# Designing an antibody Fv against a molybdopterin converting factor

The target is a molybdopterin converting factor from Prolixibacteraceae, possibly a single domain of the full protein. The site spans several strands, nearby loops and helical residues, and a C-terminal tail rich in proline, serine and glycine.

Target sequence: MNRKIVCFAGLKKFFGDETSVEVAPEESYANLLEKLGELNPEAKEVLTSCRIAVNEKFVPLDETIKDQTTLFLIPPSSGG

Starting Fv: VH: QITLKESGPTLVKPTQTLTLTCTVSGFSVKDDDFHWIRQPPGKALEWLGVIFLEDEKFYNAAFMSRLTITKDNSKNQVVLTMNNMDPVDTATYYCAREEGFSFALEYWGQGTLVTVSS VL: DIQMTQSPSSLSASVGDRVTITCKASQDISNDLAWYQQKPGKAPKLLIYDASKRYTGVPDRFSGSGYGTDFTFTISSLQPEDIATYFCQQLLSLRQTFGQGTKLEIK

The predicted pose of the binder on its target:
Amino acid sequence: MNRKIVCFAGLKKFFGDETSVEVAPEESYANLLEKLGELNPEAKEVLTSCRIAVNEKFVPLDETIKDQTTLFLIPPSSGG
Amino acid sequence: QITLKESGPTLVKPTQTLTLTCTVSGFSVKDDDFHWIRQPPGKALEWLGVIFLEDEKFYNAAFMSRLTITKDNSKNQVVLTMNNMDPVDTATYYCAREEGFSFALEYWGQGTLVTVSS
Amino acid sequence: DIQMTQSPSSLSASVGDRVTITCKASQDISNDLAWYQQKPGKAPKLLIYDASKRYTGVPDRFSGSGYGTDFTFTISSLQPEDIATYFCQQLLSLRQTFGQGTKLEIK
């Protein structure tokens, strides 16, 4: 199954504005982040701190991906 | 020393458009996420919206049709625009910045009172 | 939207008392909850994030607990400077919401 991913901010330099990955049944959001890191190894560090939102809500990374809804990939705030 | 300071008109007439700026010192607005929150006198805090790094914005559903949040990187400012103001929009308006590893609001501006009346 | 309901809306207590304020979320928000203190005429200050973690510099008399829908904020021994309104905030949804606030007064 393909999942459309909208990338925020600095993630765009790694994946563009949007990307997609194929996920198998029963795969989690954490598995999806791992696949993104395999597509672009330079993003692996930032991906460890990213959050994912679906239907405008953050999802636990260990939750199984259950629908075709677009995923928002949100990097951490840079902080002070 | 990170600081946020709201500025703009303190009095607006009904139907007019409100524009407020949040001037940020101590870091660049392009690198972080900012929220606008308001508080009518004596009432609860009301979240208006967020602007992530520059390119994604989410608004409270009650205000989506008349609310815009933008960044002006050249002035290091976050800008709130709210159309069609009404007396019920009288409130203190705050800008705030997220804490870096949670979405809690760590840094708040002092707030600016905006009164909407004839 | 996720609604946050605080109880009580106001509270009077004596110095040294244990004070408890609750928030209830309209749906499961896991531990994505913050507590703020707002003194009159001032901006809110963050006290607790992730439901139970004290923000830097916050005295240890302030604590939070809960998971899911029911959350508790506690002041173990009330001090005179704790006069304020206290708010919870859910952070699960990108469309964030606050509780209506609890006004705390000293007897």
């Amino acid at each position: 199954m393909n999942r459309k991913i909208v990338c925020f901010a600095g993630l765009k330099k790694f994946f563009g504005d949007e990307t997609s990955v194929e996920v198998a049944p029963e795969e989690s959001y954490a598995n999806l982040l791992e696949k993104l890191g395999e597509l672009n190894p330079e993003a692996k560090e930032v991906l460890t701190s990213c959050r994912i939102a679906v239907n405008e809500k953050f999802v636990p990374l260990d939750e199984t991906i259950k629908d075709q809804t677009t995923l928002f990939l949100i990097p951490p705030s840079s902080g002070g | 020393q990170i600081t946020l300071k709201e500025s703009g008109p303190t009095l607006v007439k009904p139907t007019q458009t409100l524009t407020l700026t949040c001037t940020v010192s101590g870091f660049s607005v392009k690198d972080d996420d900012f929220h606008w929150i308001r508080q009518p006198p004596g009432k609860a805090l009301e979240w208006l919206g967020v602007i992530f790094l520059e390119d994604e914005k989410f608004y409270n559903a009650a205000f989506m049709s008349r609310l815009t949040i933008t960044k002006d990187n050249s002035k290091n400012q976050v800008v709130l625009t709210m159309n069609n103001m009404d007396p019920v929009d009288t409130a203190t308006y705050y800008c705030a910045r997220e804490e870096g590893f949670s979405f809690a609001l760590e840094y708040w501006g002092q707030g600016t009172l905006v009164t909407v009346s004839s | 939207d996720i609604q946050m309901t605080q109880s009580p809306s106001s509270l009077s207590a004596s110095v040294g008392d244990r004070v408890t304020i609750t928030c209830k979320a309209s749906q499961d928000i896991s531990n994505d909850l913050a507590w703020y203190q707002q003194k009159p005429g001032k901006a809110p200050k963050l006290l607790i994030y992730d439901a139970s973690k004290r923000y830097t510099g916050v005295p240890d008399r302030f604590s939070g607990s809960g998971y899911g829908t029911d959350f508790t904020f506690t002041i173990s021994s009330l001090q005179p400077e704790d006069i304020a309104t206290y708010f919870c905030q859910q952070l699960l949804s990108l469309r964030q919401t606050f509780g209506q606030g609890t006004k705390l007064e000293i007897k």

All structures and outcomes here are computed predictions, and none comes from an experiment. Numbering runs sequentially along each chain, without an antibody numbering scheme. Binder residues are marked VH or VL, and each round is compared with the baseline, the best design so far.

## Round 1: VH Phe103→Tyr, VL Leu91→Thr and VL Arg95→Ser

Do these substitutions strengthen or weaken the complex? They are predicted to weaken it and are dropped.

They add a hydroxyl in CDR-H3 and remove hydrophobic bulk and a positive charge from CDR-L3. Neither this variant nor the starting Fv can be placed reliably on the target, so contacts cannot explain the loss.

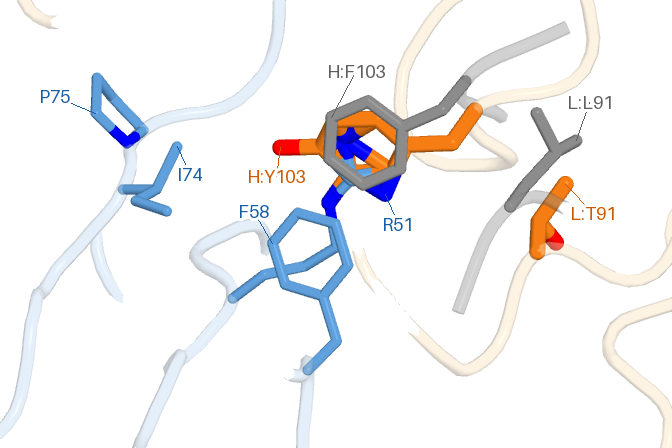
VH Phe103→Tyr and VL Leu91→Thr, with old side chains in gray, new ones in orange, and target Arg51, Phe58, Ile74 and Pro75 in blue. Each close-up shows one of several predicted models, with close polar atoms joined by dashes; only those that persist from model to model count as bonds in the text.

## Round 2: VH Leu53→Tyr

If VH Leu53→Tyr goes into the binder, is the complex more or less stable? It is modelled as less stable, so leucine stays.

A large aromatic ring may be hard to accommodate at this CDR-H2 position, though the binding geometry is too uncertain to tell.

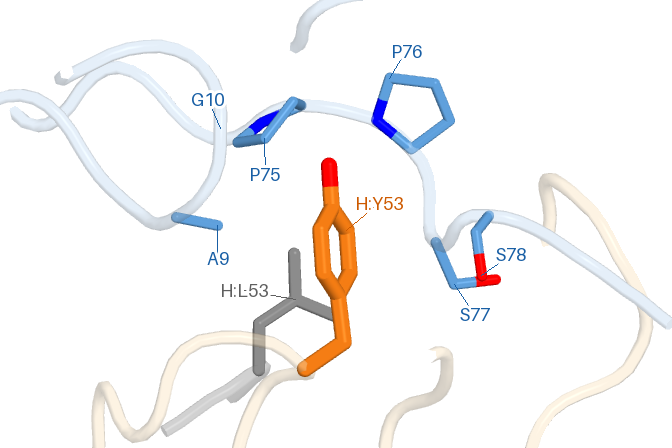
VH Leu53→Tyr with target Ala9, Gly10 and Pro75 through Ser78.

## Round 3: VH Leu53→Thr

Imagine a binder that differs from the baseline only by VH Leu53→Thr. How does its affinity compare? Predicted affinity is roughly unchanged, and the baseline stands.

Threonine is smaller and more polar than leucine, but neither version settles into a dependable orientation on the target.

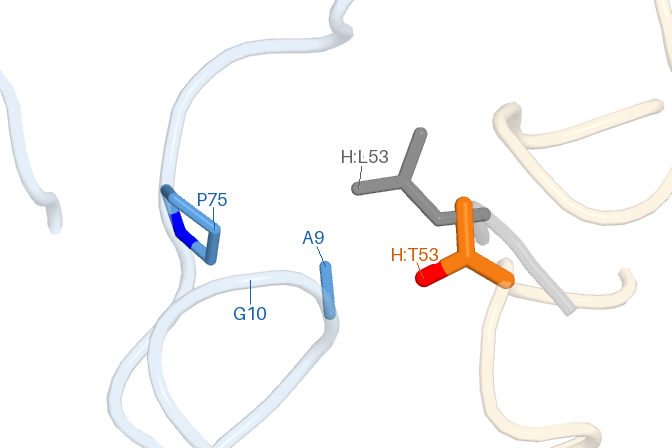
VH Leu53→Thr with target Ala9, Gly10 and Pro75.

## Round 4: VH Glu98→His

Does VH Glu98→His strengthen or weaken the complex? It does neither in the prediction and is set aside.

Exchanging this CDR-H3 acid for a mostly neutral ring leaves the binding geometry unresolved.

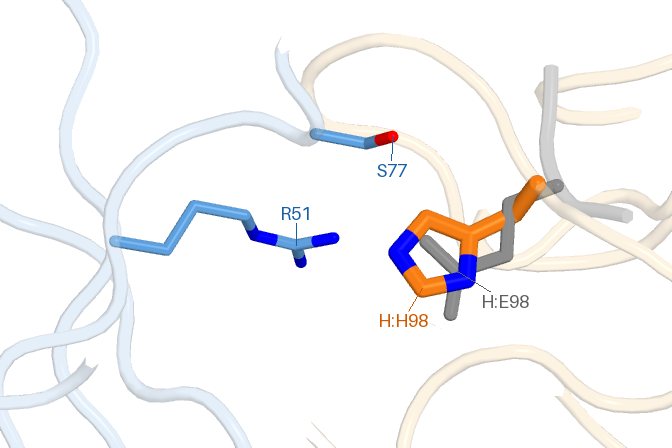
VH Glu98→His with target Arg51 and Ser77.

## Round 5: VH Glu54→Gly

With VH Glu54→Gly, is the complex more or less stable? It is predicted to be more stable, and this design becomes the baseline.

The Fv now has a credible placement, in which the CDR-H2 glycine only grazes target Ala9. So little contact suggests that the benefit comes from removing glutamate's bulk or charge, or from freeing the loop's backbone.

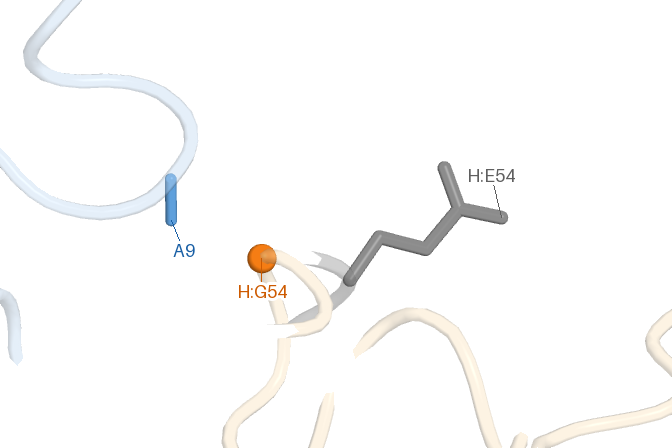
VH Glu54→Gly with target Ala9.

## Round 6: VH Asp32→Ser

Suppose the only change is VH Asp32→Ser. How does affinity compare? Computed affinity is comparable, so serine is not adopted here.

In CDR-H1, the aspartate brushes target Ser77 and Ser78. Serine hydrogen-bonds to the backbone of target Ser78, and the VH Asp33 backbone gains a bond to target Ser77. New hydrogen bonds need not help, since they often replace bonds to water.

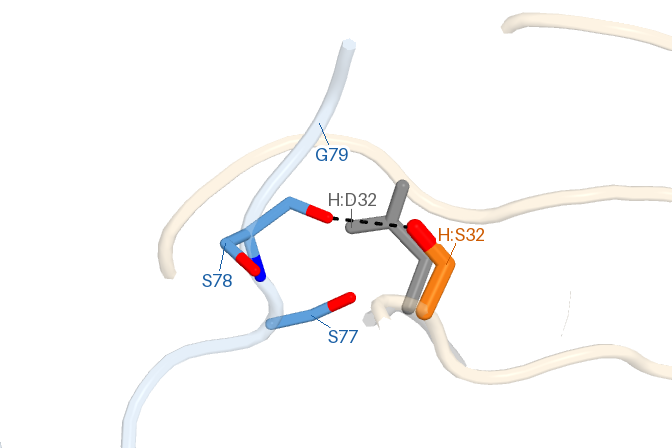
VH Asp32→Ser with target Ser77, Ser78 and Gly79.

## Round 7: VH Asp32→Ser, VH Phe103→Trp and VL Ser30→Tyr

Does this combination strengthen or weaken the complex? It strengthens the modelled complex, and all three substitutions carry forward.

VH Ser32 turns a glancing contact into a hydrogen bond with target Ser77, which also bonds to the VH Asp33 backbone. VH Trp103 keeps phenylalanine's packing against target Arg51 and Phe58, and its larger ring reaches target Ile74, as VL Leu94 now does too. In CDR-L1, VL Tyr30 rests on target Pro60, where serine has no lasting contact. Broader nonpolar packing is a plausible cause, but no single substitution can take the credit.

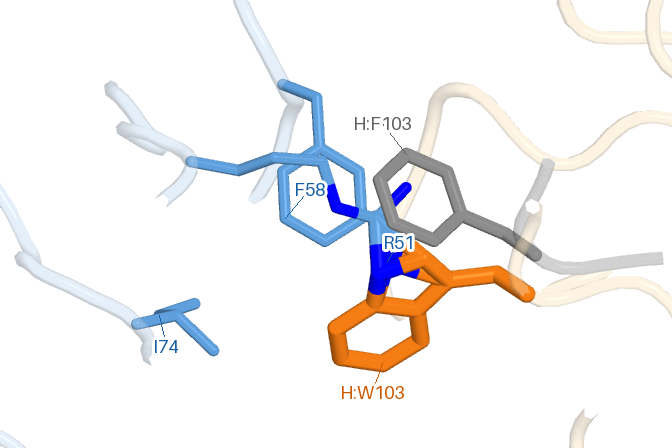
VH Phe103→Trp with target Arg51, Phe58 and Ile74.

## Round 8: VL Leu92→Met, VL Ser93→Asn and VL Leu94→Ser

If these substitutions enter CDR-L3, is the complex more or less stable? It is predicted to be far less stable, and they are discarded.

In the baseline, VL Leu92 lies against target Lys57 and Phe58, while VL Leu94 nestles among target Glu56, Phe58, Phe72 and Ile74. Their backbones hydrogen-bond to those of target Phe58 and Glu56, respectively. VL Ser93 only skims the surface.

The variant has no reliable placement at all. Losing leucine from the hydrophobic patch is a likely cause, although the three changes are not separated.

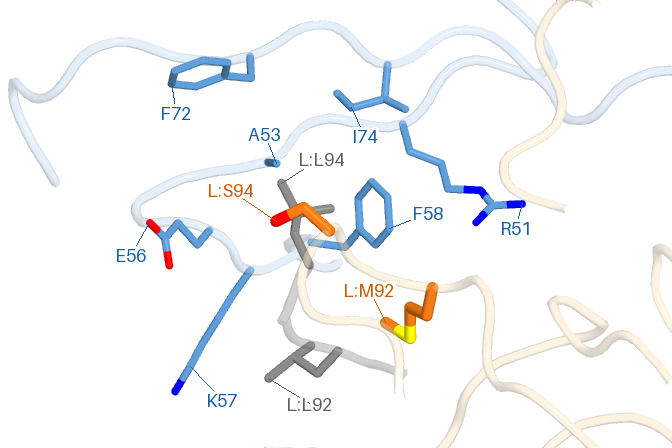
VL Leu94→Ser and VL Leu92→Met with target residues including Glu56, Lys57, Phe58, Phe72 and Ile74.

## Round 9: VH Trp103→Phe

Picture the baseline with only the reversal VH Trp103→Phe. How does its affinity compare? Expected affinity is about the same, and tryptophan stays.

Phenylalanine loses target Ile74 but still covers target Arg51 and Phe58. Either ring appears adequate, which suggests that tryptophan's extra reach is not the main source of the gain in round 7.

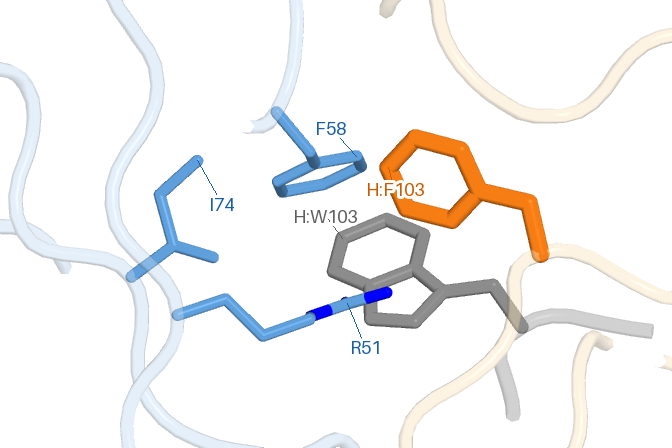
VH Trp103→Phe with target Arg51, Phe58 and Ile74.

## Round 10: VH Leu53→Gly

Does VH Leu53→Gly strengthen or weaken the complex? It is predicted to strengthen it and joins the baseline.

Leucine sits against target Ala9, whereas glycine hardly reaches it, so direct contact does not explain the gain. In the starting design, tyrosine here is worse and threonine makes no difference. Together, these results suggest that the loop benefits from the room or flexibility of having no side chain.

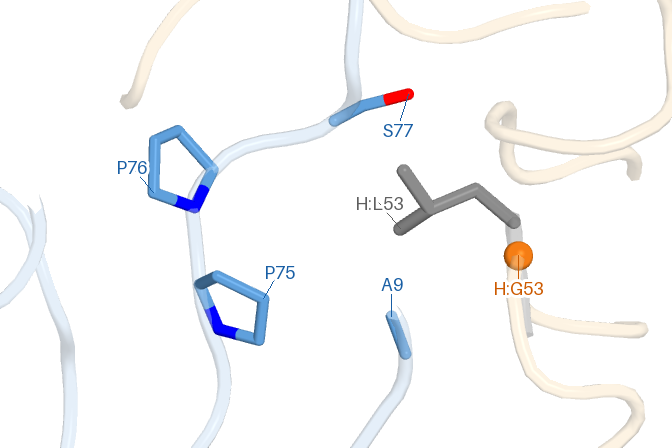
VH Leu53→Gly with target Ala9, Pro75, Pro76 and Ser77.

## Round 11: VH Asp33→His

With VH Asp33→His, is the complex more or less stable? The computed complex is far more stable, and histidine is kept.

Both CDR-H1 residues lie against target Ser77 and bond to it through their backbone. Histidine adds a side-chain hydrogen bond to the backbone of target Pro75. Meanwhile, VH Trp103 gains packing with target Pro75 and Pro76, and VH Phe101 gives up its contact with the latter. Histidine probably suits this stretch because it can donate a hydrogen bond to a backbone carbonyl, which charged aspartate cannot.

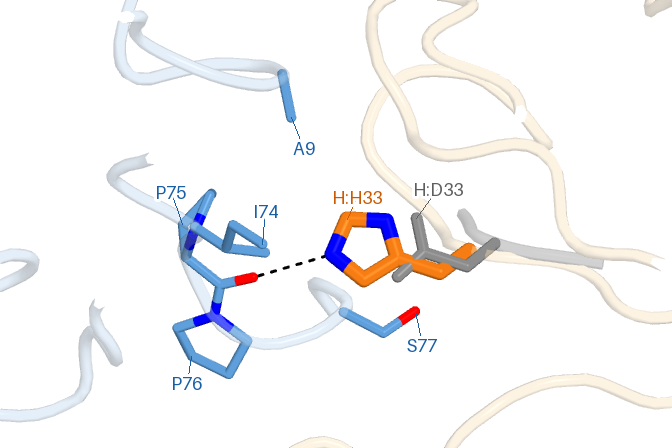
VH Asp33→His with target Ala9 and Ile74 through Ser77.

## Round 12: VL Tyr30→Leu

Imagine changing only VL Tyr30→Leu. How does affinity compare? Predicted affinity is roughly unchanged, so tyrosine remains.

Leucine preserves the packing against target Pro60 but loses tyrosine's hydrogen bond to target Glu63. Covering the proline therefore seems sufficient.

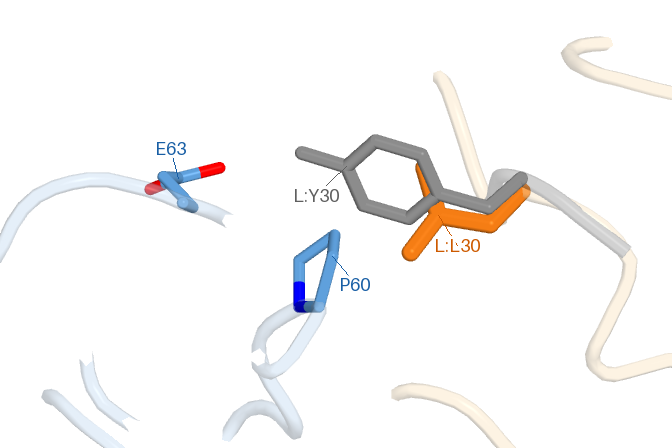
VL Tyr30→Leu with target Pro60 and Glu63.

## Round 13: VH Glu56→Trp

Does VH Glu56→Trp strengthen or weaken the complex? It weakens the predicted complex and is dropped.

This CDR-H2 glutamate lies against target Phe8, hydrogen-bonds to the backbone of target Ala9 and forms a salt bridge with target Lys12. Tryptophan offers only packing, against target Val6, Phe8 and Phe72. Nearby contacts shift too: VH Gly53 gains a backbone bond to target Ala9, while VH Asp31 loses its bonds to target Ser78. The new contacts apparently fail to repay the lost polar ones.

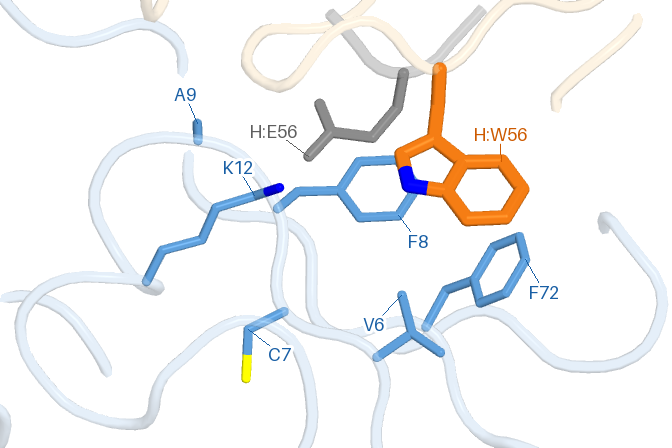
VH Glu56→Trp with target Val6 through Ala9, Lys12 and Phe72.

## Round 14: VH Lys30→Ala, VH His33→Asn and VH Phe58→Ile

If these go in together, is the complex more or less stable? It is modelled as less stable, and none is retained.

VH Ala30 loses lysine's faint contact with target Ser78. VH Asn33 keeps the backbone bond to target Ser77 but lacks histidine's bond to target Pro75. VH Phe58 fits against target Phe8, Glu56 and Phe72, whereas isoleucine merely grazes that glutamate.

VH Trp103 also loses target Arg51, Pro75 and Pro76, although VH Glu98 and VH Phe101 gain contacts. The changes at VH 33 and 58 are the likelier causes, but neither is isolated.

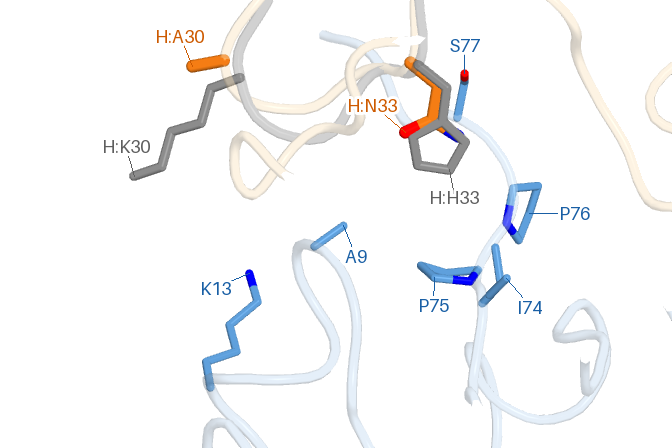
VH His33→Asn and VH Lys30→Ala with target Ala9, Lys13 and Ile74 through Ser77.

## Round 15: VH Arg97→Tyr

Suppose the binder differs only by VH Arg97→Tyr. How does its affinity compare? Computed affinity is comparable, and arginine stays.

This CDR-H3 arginine hydrogen-bonds to the backbone of target Ser78. Tyrosine instead bonds to the backbone of target Gly79 and lies along target Ser77 and Gly79, apparently an even trade.

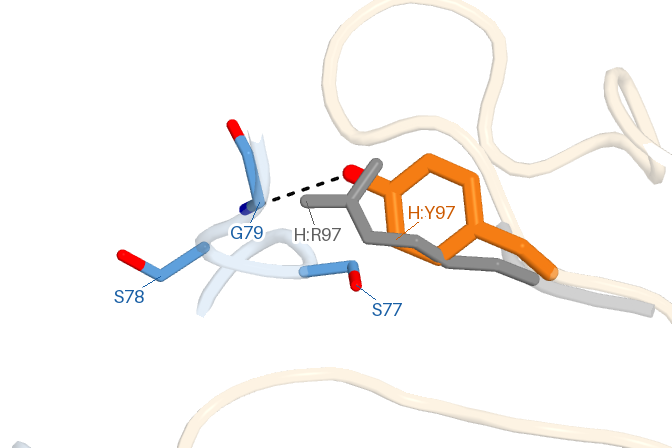
VH Arg97→Tyr with target Ser77, Ser78 and Gly79.

## Round 16: VH Phe52→Tyr

Does VH Phe52→Tyr strengthen or weaken the complex? It is predicted to do neither, so the baseline holds.

Both rings at this CDR-H2 position cover target Phe8 and Ile74, and the added hydroxyl finds no target partner. VL Leu94 picks up contact with target Ala53 without evident benefit.

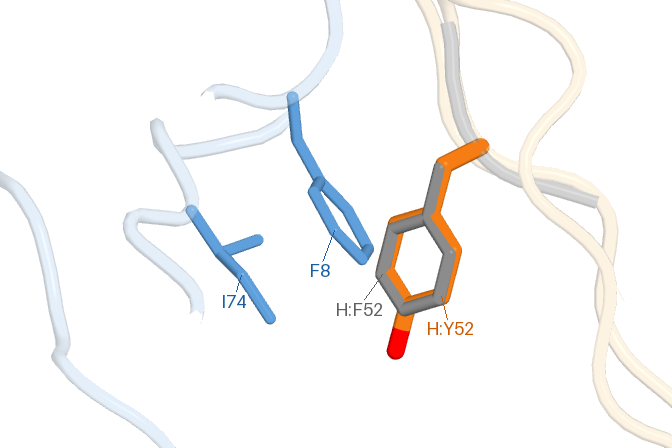
VH Phe52→Tyr with target Phe8 and Ile74.

## Round 17: VL Asp32→Phe

With VL Asp32→Phe, is the complex more or less stable? It is expected to be about equally stable, and aspartate remains.

The CDR-L1 salt bridge to target Arg51 gives way to packing against target Arg51 and Phe58. Arginine can pair with an acid or lie against an aromatic ring, which may explain the tie.

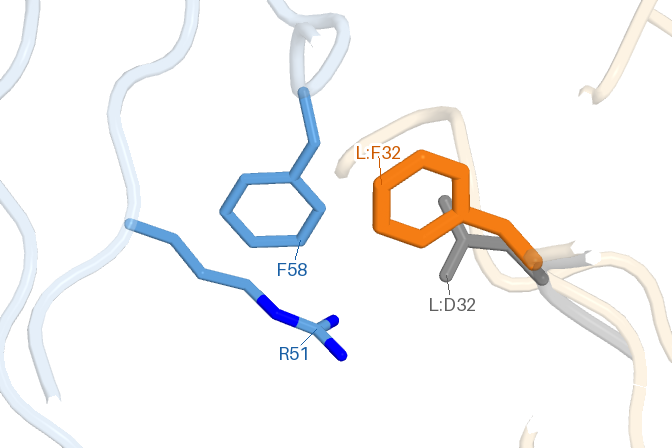
VL Asp32→Phe with target Arg51 and Phe58.

## The resulting design

The best design overall comes from round 11. It carries VH Asp32→Ser, Asp33→His, Leu53→Gly, Glu54→Gly and Phe103→Trp, together with VL Ser30→Tyr. Its predicted binding is far better than that of the starting Fv, and its interface is modelled with confidence.

Final Fv: VH: QITLKESGPTLVKPTQTLTLTCTVSGFSVKDSHFHWIRQPPGKALEWLGVIFGGDEKFYNAAFMSRLTITKDNSKNQVVLTMNNMDPVDTATYYCAREEGFSWALEYWGQGTLVTVSS VL: DIQMTQSPSSLSASVGDRVTITCKASQDIYNDLAWYQQKPGKAPKLLIYDASKRYTGVPDRFSGSGYGTDFTFTISSLQPEDIATYFCQQLLSLRQTFGQGTKLEIK

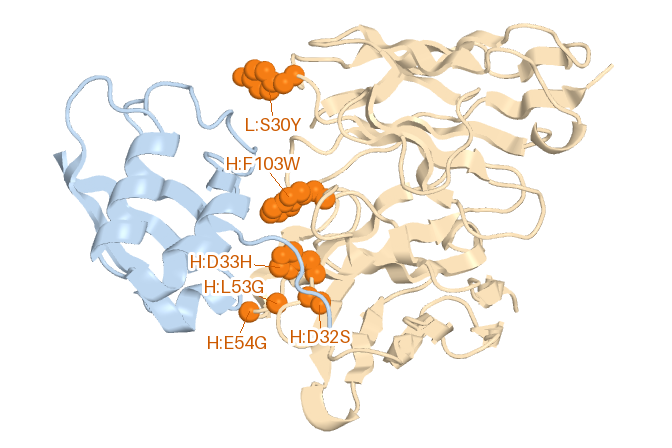
The whole final complex, with the target in pale blue, the binder in pale orange and side chains that differ from the start as orange spheres.

## What this target wants from a binder

The predictions favor nonpolar cover over target Phe8, Phe58, Phe72 and Ile74. Aromatic rings at VH 52, 58 and 103 supply it, along with VL Leu92 and Leu94, which also pair with the target's backbone. Phenylalanine or tyrosine serves at VH 52, and phenylalanine or tryptophan at VH 103. At VL 30, either tyrosine or leucine covers target Pro60.

Along the target's tail, they favor hydrogen-bond donors that reach the backbone. Histidine at VH 33 gives the clearest gain from a single substitution, and it is accompanied by serine at VH 32 and arginine or tyrosine at VH 97. Beside target Ala9, glycine is preferred at VH 53 and 54.

Charge pairing completes the modelled interface: VH Glu56 meets target Lys12, VL Arg95 meets target Glu56, and VL Asp32 meets target Arg51, where phenylalanine does about as well.

The predictions argue against a bulky ring at VH 53, glutamate at VH 54 and tryptophan at VH 56. They also disfavor the combined change that removes VH His33 and VH Phe58 and, most strongly, the one that strips both leucines from VL 92 and 94.